# Side-chain swaps in a minibinder against a TIGR02646 family protein

The target was a TIGR02646 family protein from Alphaproteobacteria.

Target sequence: MIKLERVRTKTAIPSAFRGRTPRNRLVAMLKHARSQLKAGKPIRHDIESKWSNTKDQLLIETHNKCAYCESDITTVSYGDVEHYRPKSIYWWLAYVYDNYLASCAICNQRFKGAKFEFLGPAIPPPTVLATSTDEELEELAAVLIPDPLDEDAVVVFEELHRAESPLIPNPYIDDPEPIFAWEVFEGAREVEVIPNNAFPNSDRIVDACERIYGINRPQLKRRRYKRFEFYNLFRNALNDLPAGAPSRSDVEEMLVSLRKADSEYAAMIRFLDAA

Starting binder: SKKKEEIEKEIAEIIELLKRGLKMMDMPEEERKKFKEELKEEFKEITDDPRILKLFRFALALILYRSGISKKEMLEIIEKILERLKKKVIKEKE

Here is the predicted structure of the unmutated complex.
């Protein structure tokens, strides 16, 4: 997992996920909840899939990699729009752009699903009363839906995220690279994610990542090892090349490319290269 | 310099106003509506800056939401939000 940057422009963000449109969707959900309360009925939220047109921009930002595991997605699949906070629990975040990631089907569908764990206080859900006015519900929606183009609303959402202290990092908000360390097992031909003991709660975060999105599943550990072998080959070749060798600059360029954000498992390579 | 000190003073006064606002977490709905309007009137005496008003409205709305968090935890979240936004306002006016 590497740090990601969200592109916050009208060109990058579909109009349905900025300005008043996502707020109006939440207002409609809140008004529906109020009507159910007035009728003495249980509250049920009807969430429609409307986020598929965000996928292309999310994939640009991840360089076609999974935001969690950094495996290439688009060679073999279309990728998923992942709700970082699951919509079944955080129903008011279902249309919040800042809750979206690009993910592979294995991390999202086979492992994570509706799982979410945190150490701090939960982000508060909206409170709706049978007596809530339309104006009160509109005010609630304005606070609960960060417009991705409103820098102040994004700060509020980020501080709520930090206070909740999730055990799965959000690579758009958190800096995930210092949390993880990487251990090479040459006999097994695997690279495992382990806690960086210098980082607070890294042991709990790695344990949650293992259970929730399978960060150390066997197929992933083996693919990391193949990338490590490739890196290690070029590193050893550079150490053996004389200073004037014609191929030296090509080997150096390859080693730089393996650390870039568009390279698979770049966090692992950056960690091993710093050692 | 002088603008930075004024913004810092205004934010500190708003934090004290919002500390009083935490009492709304223990109030019935009708008392909360009256207290909310009193706090809004007191805010107008601190500043007319529209960005600081927006921050106050965000913080006030967070207090009004019922959740499983304590007043102390709510205050810590509000203080972190206001501190980050204070730094942004100061940087933009420099």
């Amino acid at each position: 997992m590497i740090k990601l940057e969200r592109v916050r422009t009208k060109t990058a963000i579909p109009s349905a996920f900025r300005g008043r449109t996502p707020r109006n969707r939440l207002v409609a959900m809140l008004k529906h909840a109020r009507s159910q309360l007035k009728a003495g009925k249980p509250i049920r939220h009807d969430i429609e899939s409307k986020w598929s047109n965000t996928k292309d921009q999310l994939l640009i930002e991840t360089h076609n990699k999974c935001a969690y595991c950094e495996s290439d997605i688009t060679t073999v699949s279309y990728g998923d729009v992942e709700h970082y906070r699951p919509k079944s629990i955080y129903w008011w975040l279902a249309y919040v752009y800042d809750n979206y990631l690009a993910s592979c089907a294995i991390c999202n569908q086979r492992f994570k699903g509706a799982k979410f764990e945190f150490l701090g206080p939960a982000i508060p859900p909206p409170t709706v009363l049978a007596t809530s006015t339309d104006e009160e519900l509109e005010e609630l929606a304005a606070v609960l839906i960060p417009d991705p183009l409103d820098e102040d609303a994004v700060v509020v959402f980020e501080e709520l995220h930090r206070a909740e202290s999730p055990l799965i990092p959000n690579p758009y908000i958190d800096d995930p690279e210092p949390i993880f360390a990487w251990e090479v097992f040459e006999g097994a031909r695997e690279v495992e994610v382990i806690p960086n003991n210098a980082f607070p709660n890294s042991d709990r975060i790695v344990d949650a990542c293992e259970r929730i999105y399978g960060i150390n599943r066997p197929q992933l550990k083996r693919r990391r090892y193949k990338r490590f072998e490739f890196y290690n080959l070029f590193r050893n070749a550079l150490n053996d090349l004389p200073a004037g060798a014609p191929s030296r600059s090509d080997v150096e360029e390859m080693l730089v490319s393996l650390r870039k954000a568009d390279s698979e498992y770049a966090a692992m390579i950056r960690f091993l290269d710093a050692a | 310099s002088k603008k930075k000190e004024e913004i810092e003073k205004e934010i500190a006064e708003i934090i004290e106003l919002l500390k009083r606002g935490l009492k709304m977490m223990d109030m019935p709905e009708e008392e909360r509506k009256k207290f909310k309007e009193e706090l809004k009137e007191e805010f107008k005496e601190i500043t007319d800056d529209p960005r600081i008003l927006k921050l106050f409205r965000f913080a006030l709305a967070l207090i009004l939401y019922r959740s499983g968090i304590s007043k102390k935890e709510m205050l810590e979240i509000i203080e972190k939000i206001l501190e980050r936004l204070k730094k942004k306002v100061i940087k933009e006016k420099e």

Nothing was measured in the laboratory; all structures and effects on binding were predicted by a model.

## 1. K33->I, R66->Q and E92->D

Binder K33, in helix 2, formed a salt bridge with target E136. Loop residue R66 grazed target T127, and E92, in helix 4, lay near the like-charged target E151.

Once these swaps were adopted, the binder was predicted to bind more loosely, and the starting sequence remained the working design. I33 and D92 made no lasting contact, Q66 only brushed target P124, and contacts with target P121 and A163 faded. Losing the salt bridge plausibly contributed.

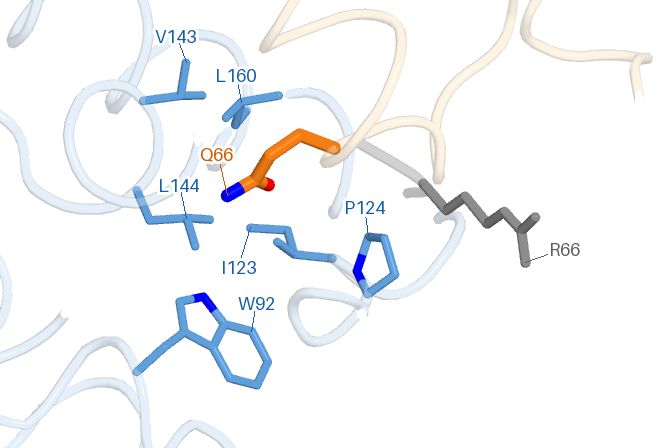
R66->Q near target I123, P124 and L144, with the old binder laid onto the new pose (old side chain gray, new orange, target residues blue). Here and below, any dashes link polar atoms that lie close in one sampled model; some don't hold up in repeat predictions, and the text doesn't count them.

## 2. E29->P, E37->K and F58->R

In helix 2, E29 sat near the like-charged target E136, while E37 had no regular partner. F58, in helix 3, rested against target V143, A153 and V156.

For this binder, the combination was predicted to hinder binding severely. No reliable complex emerged, so contacts could not explain the result. Proline can disrupt a helix and arginine brings charge to a nonpolar patch, but neither could be singled out.

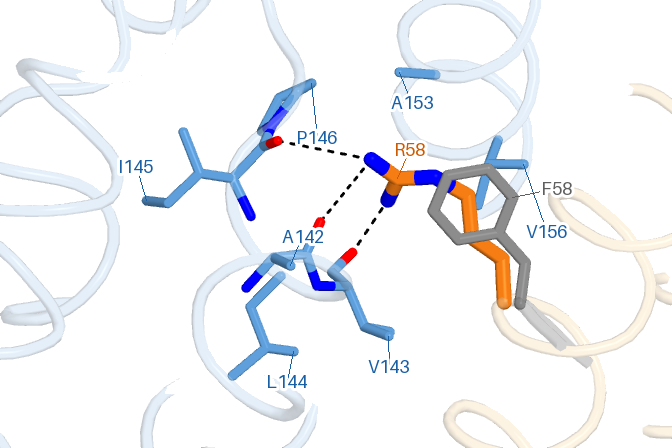
F58->R beside target V143, A153 and V156.

## 3. R84->W and K88->H

Both positions lay in helix 4 and touched target V155. R84 formed salt bridges with target E158 and E159, and K88 with target E151 and D152.

These swaps greatly weakened predicted binding, leaving the binder's placement uncertain. Tryptophan is uncharged and histidine mostly so, which probably suited this acidic target helix poorly.

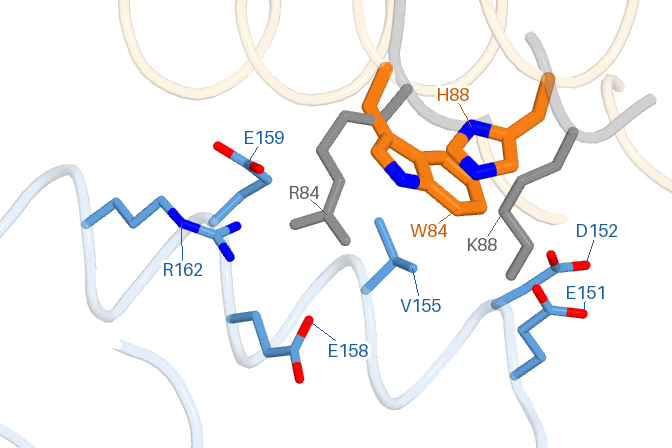
R84->W and K88->H near target E151, D152, E158 and E159.

## 4. Y65->F and S67->L

Y65, at the end of helix 3, leaned on target L140, and S67, in the following loop, on target P124.

Given these swaps, the binder was expected to bind far worse. The model could not settle on an arrangement of the two chains. Each swap removed a hydroxyl, but the original contacts did not show why that should matter.

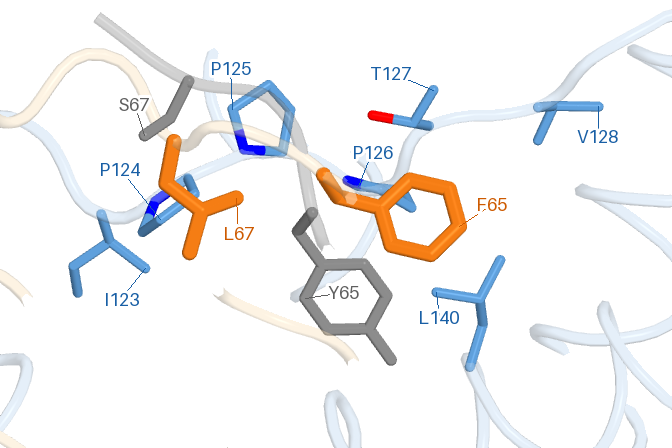
Y65->F and S67->L near target P124, T127 and L140, with the variant laid onto the earlier design's pose.

## 5. K33->R and K88->R

Binder K33 paired with target E136. K88 paired with target E151 and D152, hydrogen-bonded to the E151 backbone and touched V155.

With both arginines adopted, the binder was predicted to bind more tightly, and this variant became the working design. R33 kept its salt bridge and added a hydrogen bond to the backbone of target T131, while R88 retained the acidic partners. Elsewhere, binder E29 met target L129 and binder K40 paired with target E139. Arginine preserves the charge while offering more hydrogen-bond donors, a likely advantage here.

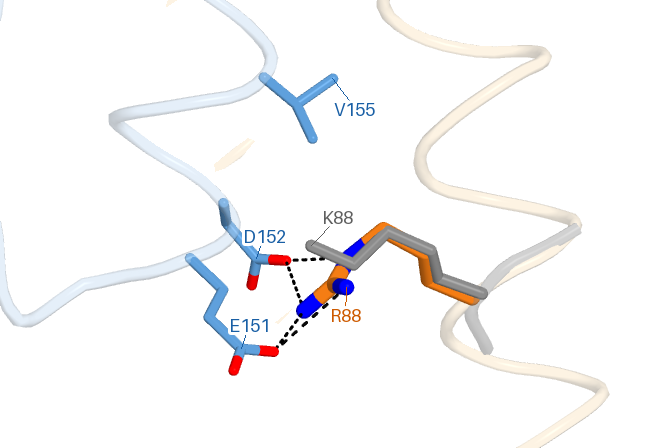
K88->R beside target E151, D152 and V155.

## 6. R33->K, K80->Q and L85->Y

R33 held target T131 and E136. In helix 4, K80 skimmed target E159, and L85 lay against target D152 and V155.

For this binder, the three swaps were predicted to hinder binding greatly, and none was kept. K33 held neither partner, Q80 met target A163, and Y85 only grazed target V155 and E159. Binder F58 shifted from target A153 toward L160. The lost arginine contacts and a poorly fitting ring may both have contributed.

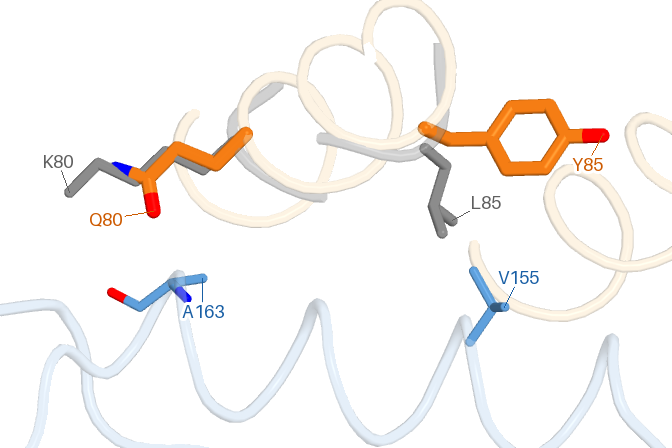
L85->Y and K80->Q near target V155 and A163, with the old binder laid onto the new pose.

## 7. R57->A, Y65->F and L85->M

R57, in helix 3, made only glancing contact with target V143. Y65 rested on target L140, and L85 on target D152 and V155.

The set sharply weakened predicted binding. Each new residue kept its predecessor's contacts, and although binder F58 lost target A153, this hardly explained so large a decline. Y65->F had now appeared in two much poorer variants, though never alone.

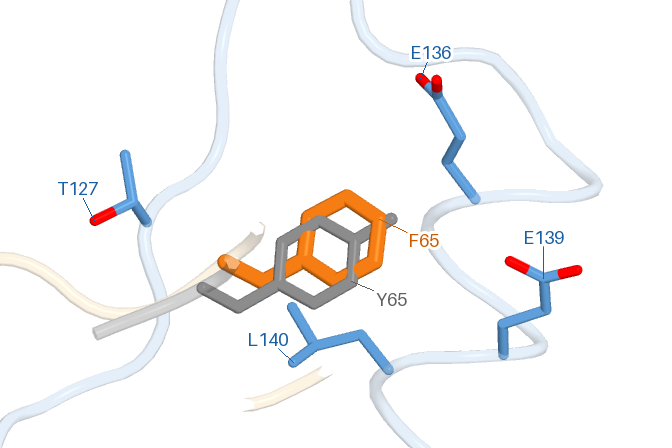
Y65->F among target T127, E136, E139 and L140.

## 8. A61->I, R66->F and E73->R

A61, in helix 3, touched target V143. In the working design, R66 lay against target P124 and hydrogen-bonded to its backbone, while E73, in helix 4, touched target P121.

Given these swaps, the binder was expected to bind better, and all three were carried forward. I61 spread across target E139, L140 and V143. F66 nestled among target I123, P124, P125, P126, L144 and L160, and R73 hydrogen-bonded to the backbones of target P121, A122 and A163. Burying nonpolar surface and satisfying backbone carbonyls probably outweighed the lost salt bridge between binder K40 and target E139, although the swaps' shares could not be separated.

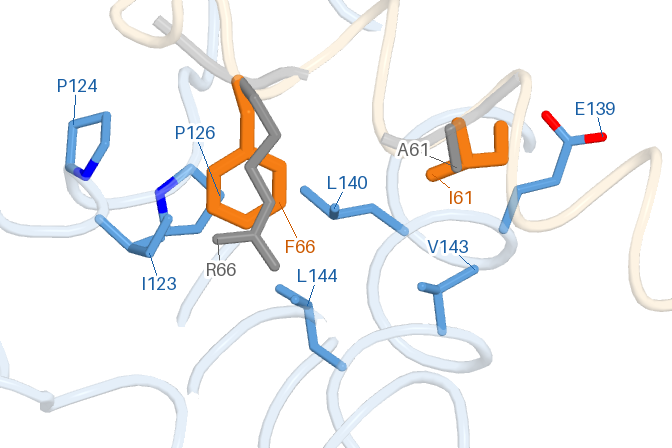
R66->F and A61->I against target I123, P124, P126, L140, V143 and L144.

## 9. L62->Y and R84->L

L62, in helix 3, contacted target V143 and L160. R84 lay along target V155 and paired with E158 and E159, though the like-charged R162 was close.

Once these swaps were adopted, the binder was predicted to bind far more loosely. L84 kept the nonpolar contacts but could form no salt bridges. Y62 retained its partners, yet binder F66 lost target I123 and L160. Crowding by tyrosine and the missing charge were both plausible causes.

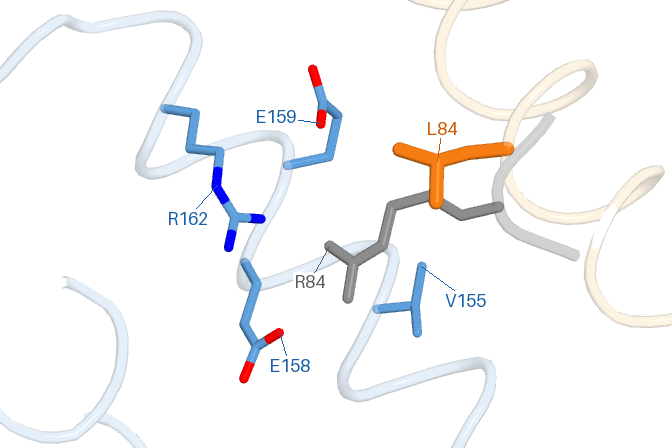
R84->L beside target V155, E158, E159 and R162.

## 10. F58->R and Y65->G

F58 covered target V143, A153 and V156. Y65 rested on target L140, and its backbone hydrogen-bonded to that of target T127.

For this binder, the pair was predicted to help binding, and it entered the working design. R58 still lay against target V143 and A153 but added a salt bridge with D150. G65 gave up L140, while its backbone and that of binder S67 gained hydrogen bonds to target T127. Removing the ring, which phenylalanine had retained, may have let the two loops draw closer. F58->R had also been part of the much poorer variant 2, so its value apparently depended on the surrounding sequence.

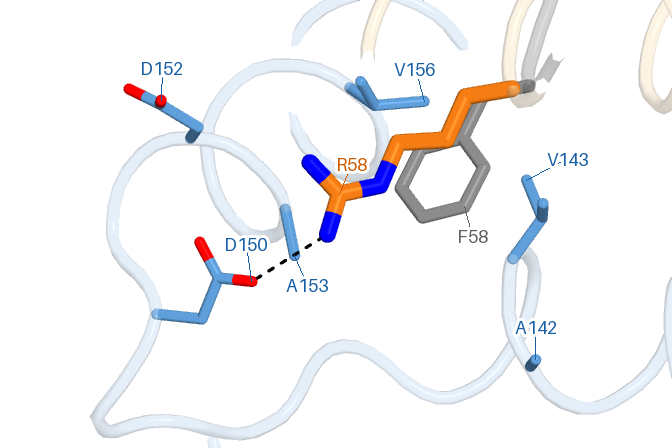
F58->R near target V143, D150 and A153.

## 11. L64->N and K80->N

L64, in helix 3, had no persistent target contact, and K80 lay against target E159.

These swaps had essentially no effect on predicted binding and were not retained. N64 stayed clear of the target, and N80 still touched E159. K80 had formed no salt bridge in the working design, which probably made its charge dispensable.

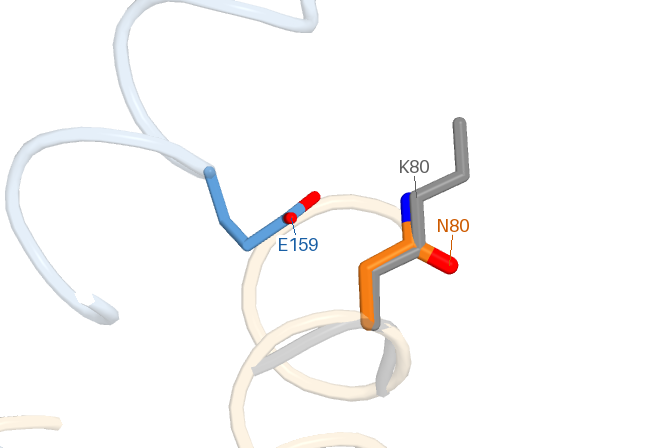
K80->N beside target E159.

## 12. I77->Y and I81->L

In helix 4, I77 fitted against target L160 and A163, and I81 against target V156 and E159.

Given these swaps, the binder was expected to bind much worse, and no dependable complex was obtained. A bulky ring or a differently branched side chain may have spoiled a close fit between the helices, but this remained conjecture.

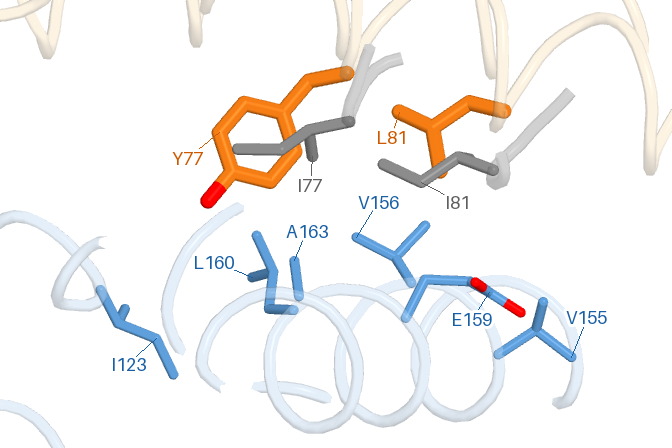
I77->Y and I81->L near target V156, E159, L160 and A163.

## 13. E29->P and S67->L

E29 touched target L129 and hydrogen-bonded to T131. S67 engaged target T127 through both its backbone and its side chain.

With these swaps adopted, the binder was predicted to bind about as before, and the working design stood. P29 merely brushed T131, while L67 kept the backbone hydrogen bond and stayed against T127. The original side-chain hydrogen bonds therefore seemed expendable, and neither swap was inherently damaging, despite appearing in variants 2 and 4.

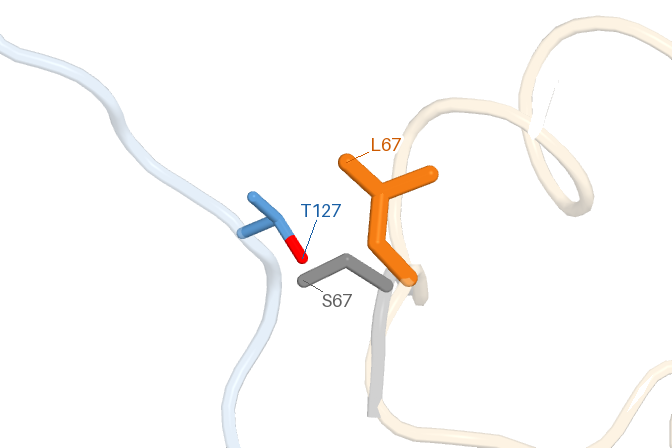
S67->L beside target T127.

## 14. E37->K and K80->N

Binder E37 had no regular partner, while K80 touched target E159.

For this binder, the pair was predicted to be binding-neutral, and it was set aside. K37 found no partner either, and N80 again preserved the contact. A charge reversal probably mattered little at a position that did not engage the target.

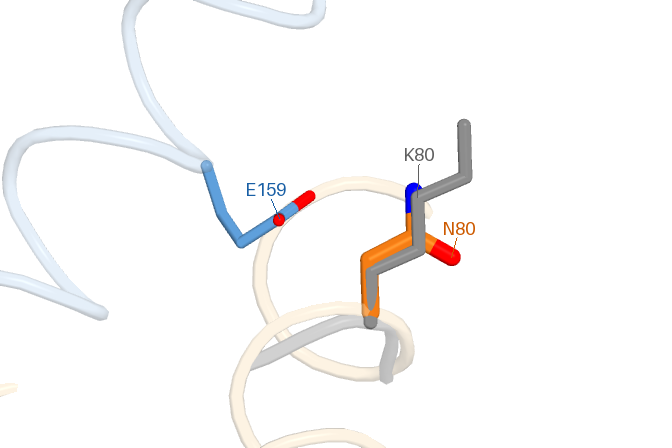
K80->N next to target E159.

## 15. L62->Q and S67->H

L62 rested on target V143, and S67 hydrogen-bonded to target T127.

These swaps weakened predicted binding and were dropped. Q62 still touched V143, and H67 still hydrogen-bonded to T127, but backbone hydrogen bonds from binder positions 65 and 67 to that residue were lost. Binder I61 also left target L140. A polar amide on a nonpolar patch, or a displaced loop, could have been responsible.

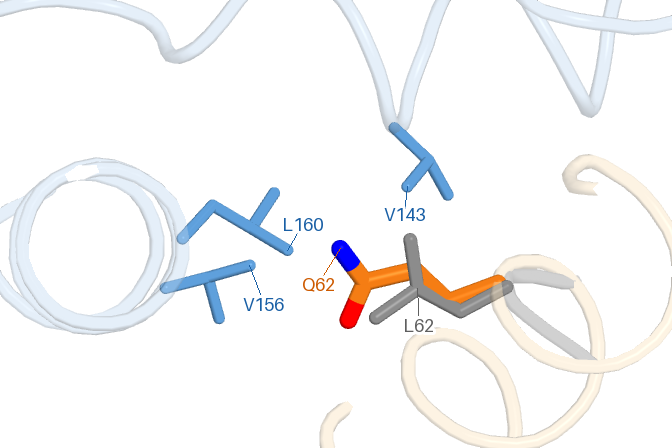
L62->Q near target V143, V156 and L160.

## 16. E41->K and L85->I

E41, in helix 2, made no sustained target contact. L85 lay against target D152 and V155.

Given these swaps, the binder was expected to bind no differently, so neither was kept. K41 remained unengaged, and I85 preserved both contacts, suggesting that a similarly sized aliphatic residue sufficed. Binder R88 regained a salt bridge with target E151, without evident benefit.

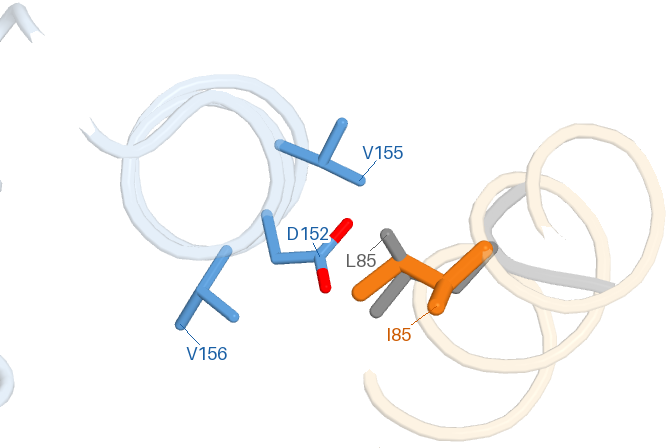
L85->I beside target D152, V155 and V156.

## 17. R32->Y and R33->L

In helix 2, R32 grazed target L129, while R33 bonded to the backbone of target T131 and paired with E136.

Once these swaps were adopted, the binder was predicted to bind far more loosely. Neither new residue engaged the target, and binder E29 lost target L129 and T131. As in variant 6, removing R33 coincided with a loss of contacts along helix 2, suggesting that it anchored this edge of the interface.

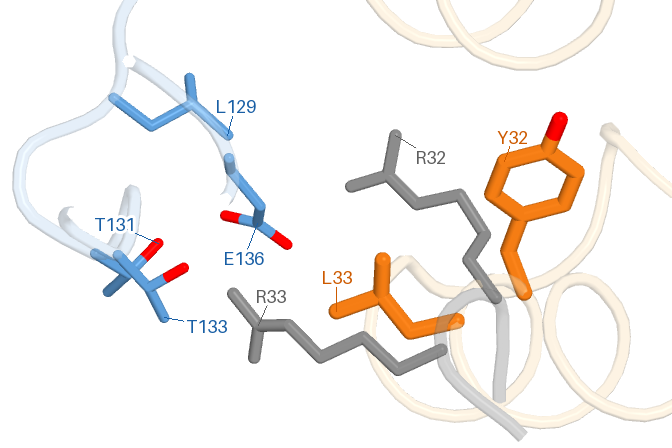
R33->L and R32->Y near target L129, T131 and E136.

## What the predictions favored

The best design was variant 10, which carried K33->R, F58->R, A61->I, Y65->G, R66->F, E73->R and K88->R. Its interface was modelled with confidence, and its predicted binding was far better than that of the starting binder.

Final binder: SKKKEEIEKEIAEIIELLKRGLKMMDMPEEERRKFKEELKEEFKEITDDPRILKLFRRALILILGFSGISKKRMLEIIEKILERLKKRVIKEKE

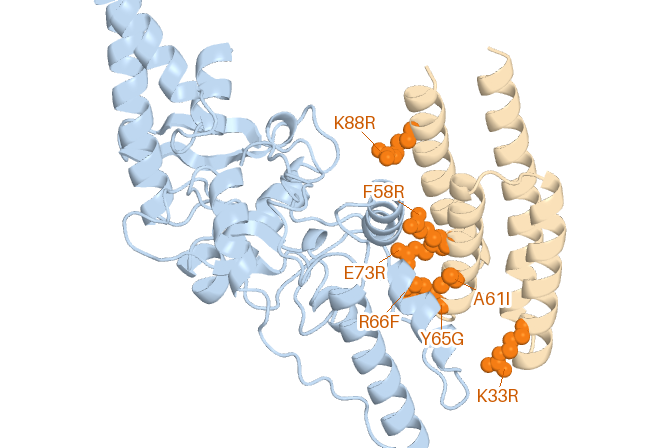
The final complex, with the target pale blue, the binder pale orange and the side chains that differ from the start as orange spheres.

Because swaps always came in groups, each positional preference was an inference. At the centre, the predictions favored nonpolar binder side chains: F66 between the target's proline-rich loop and its L144 and L160, I61 and L62 over target V143, and I77 and I81 along target V156 to A163. Leucine or isoleucine suited position 85.

Around this core, they favored positive charge facing the target's acids: R33 with E136, K36 with E139, R58 with D150, R51 and R88 with D152, and R84 with E158 and E159. The target's exposed backbone was well served by binder R73 near P121 and A122, and by G65, whose backbone met T127. Binder positions 29, 37, 41, 64 and 80 tolerated change, as did 67 when its backbone hydrogen bond survived.

The predictions argued against giving up arginine at 33 or 84, placing phenylalanine at 65, making 62 polar, or crowding 62, 77 or 85 with tyrosine.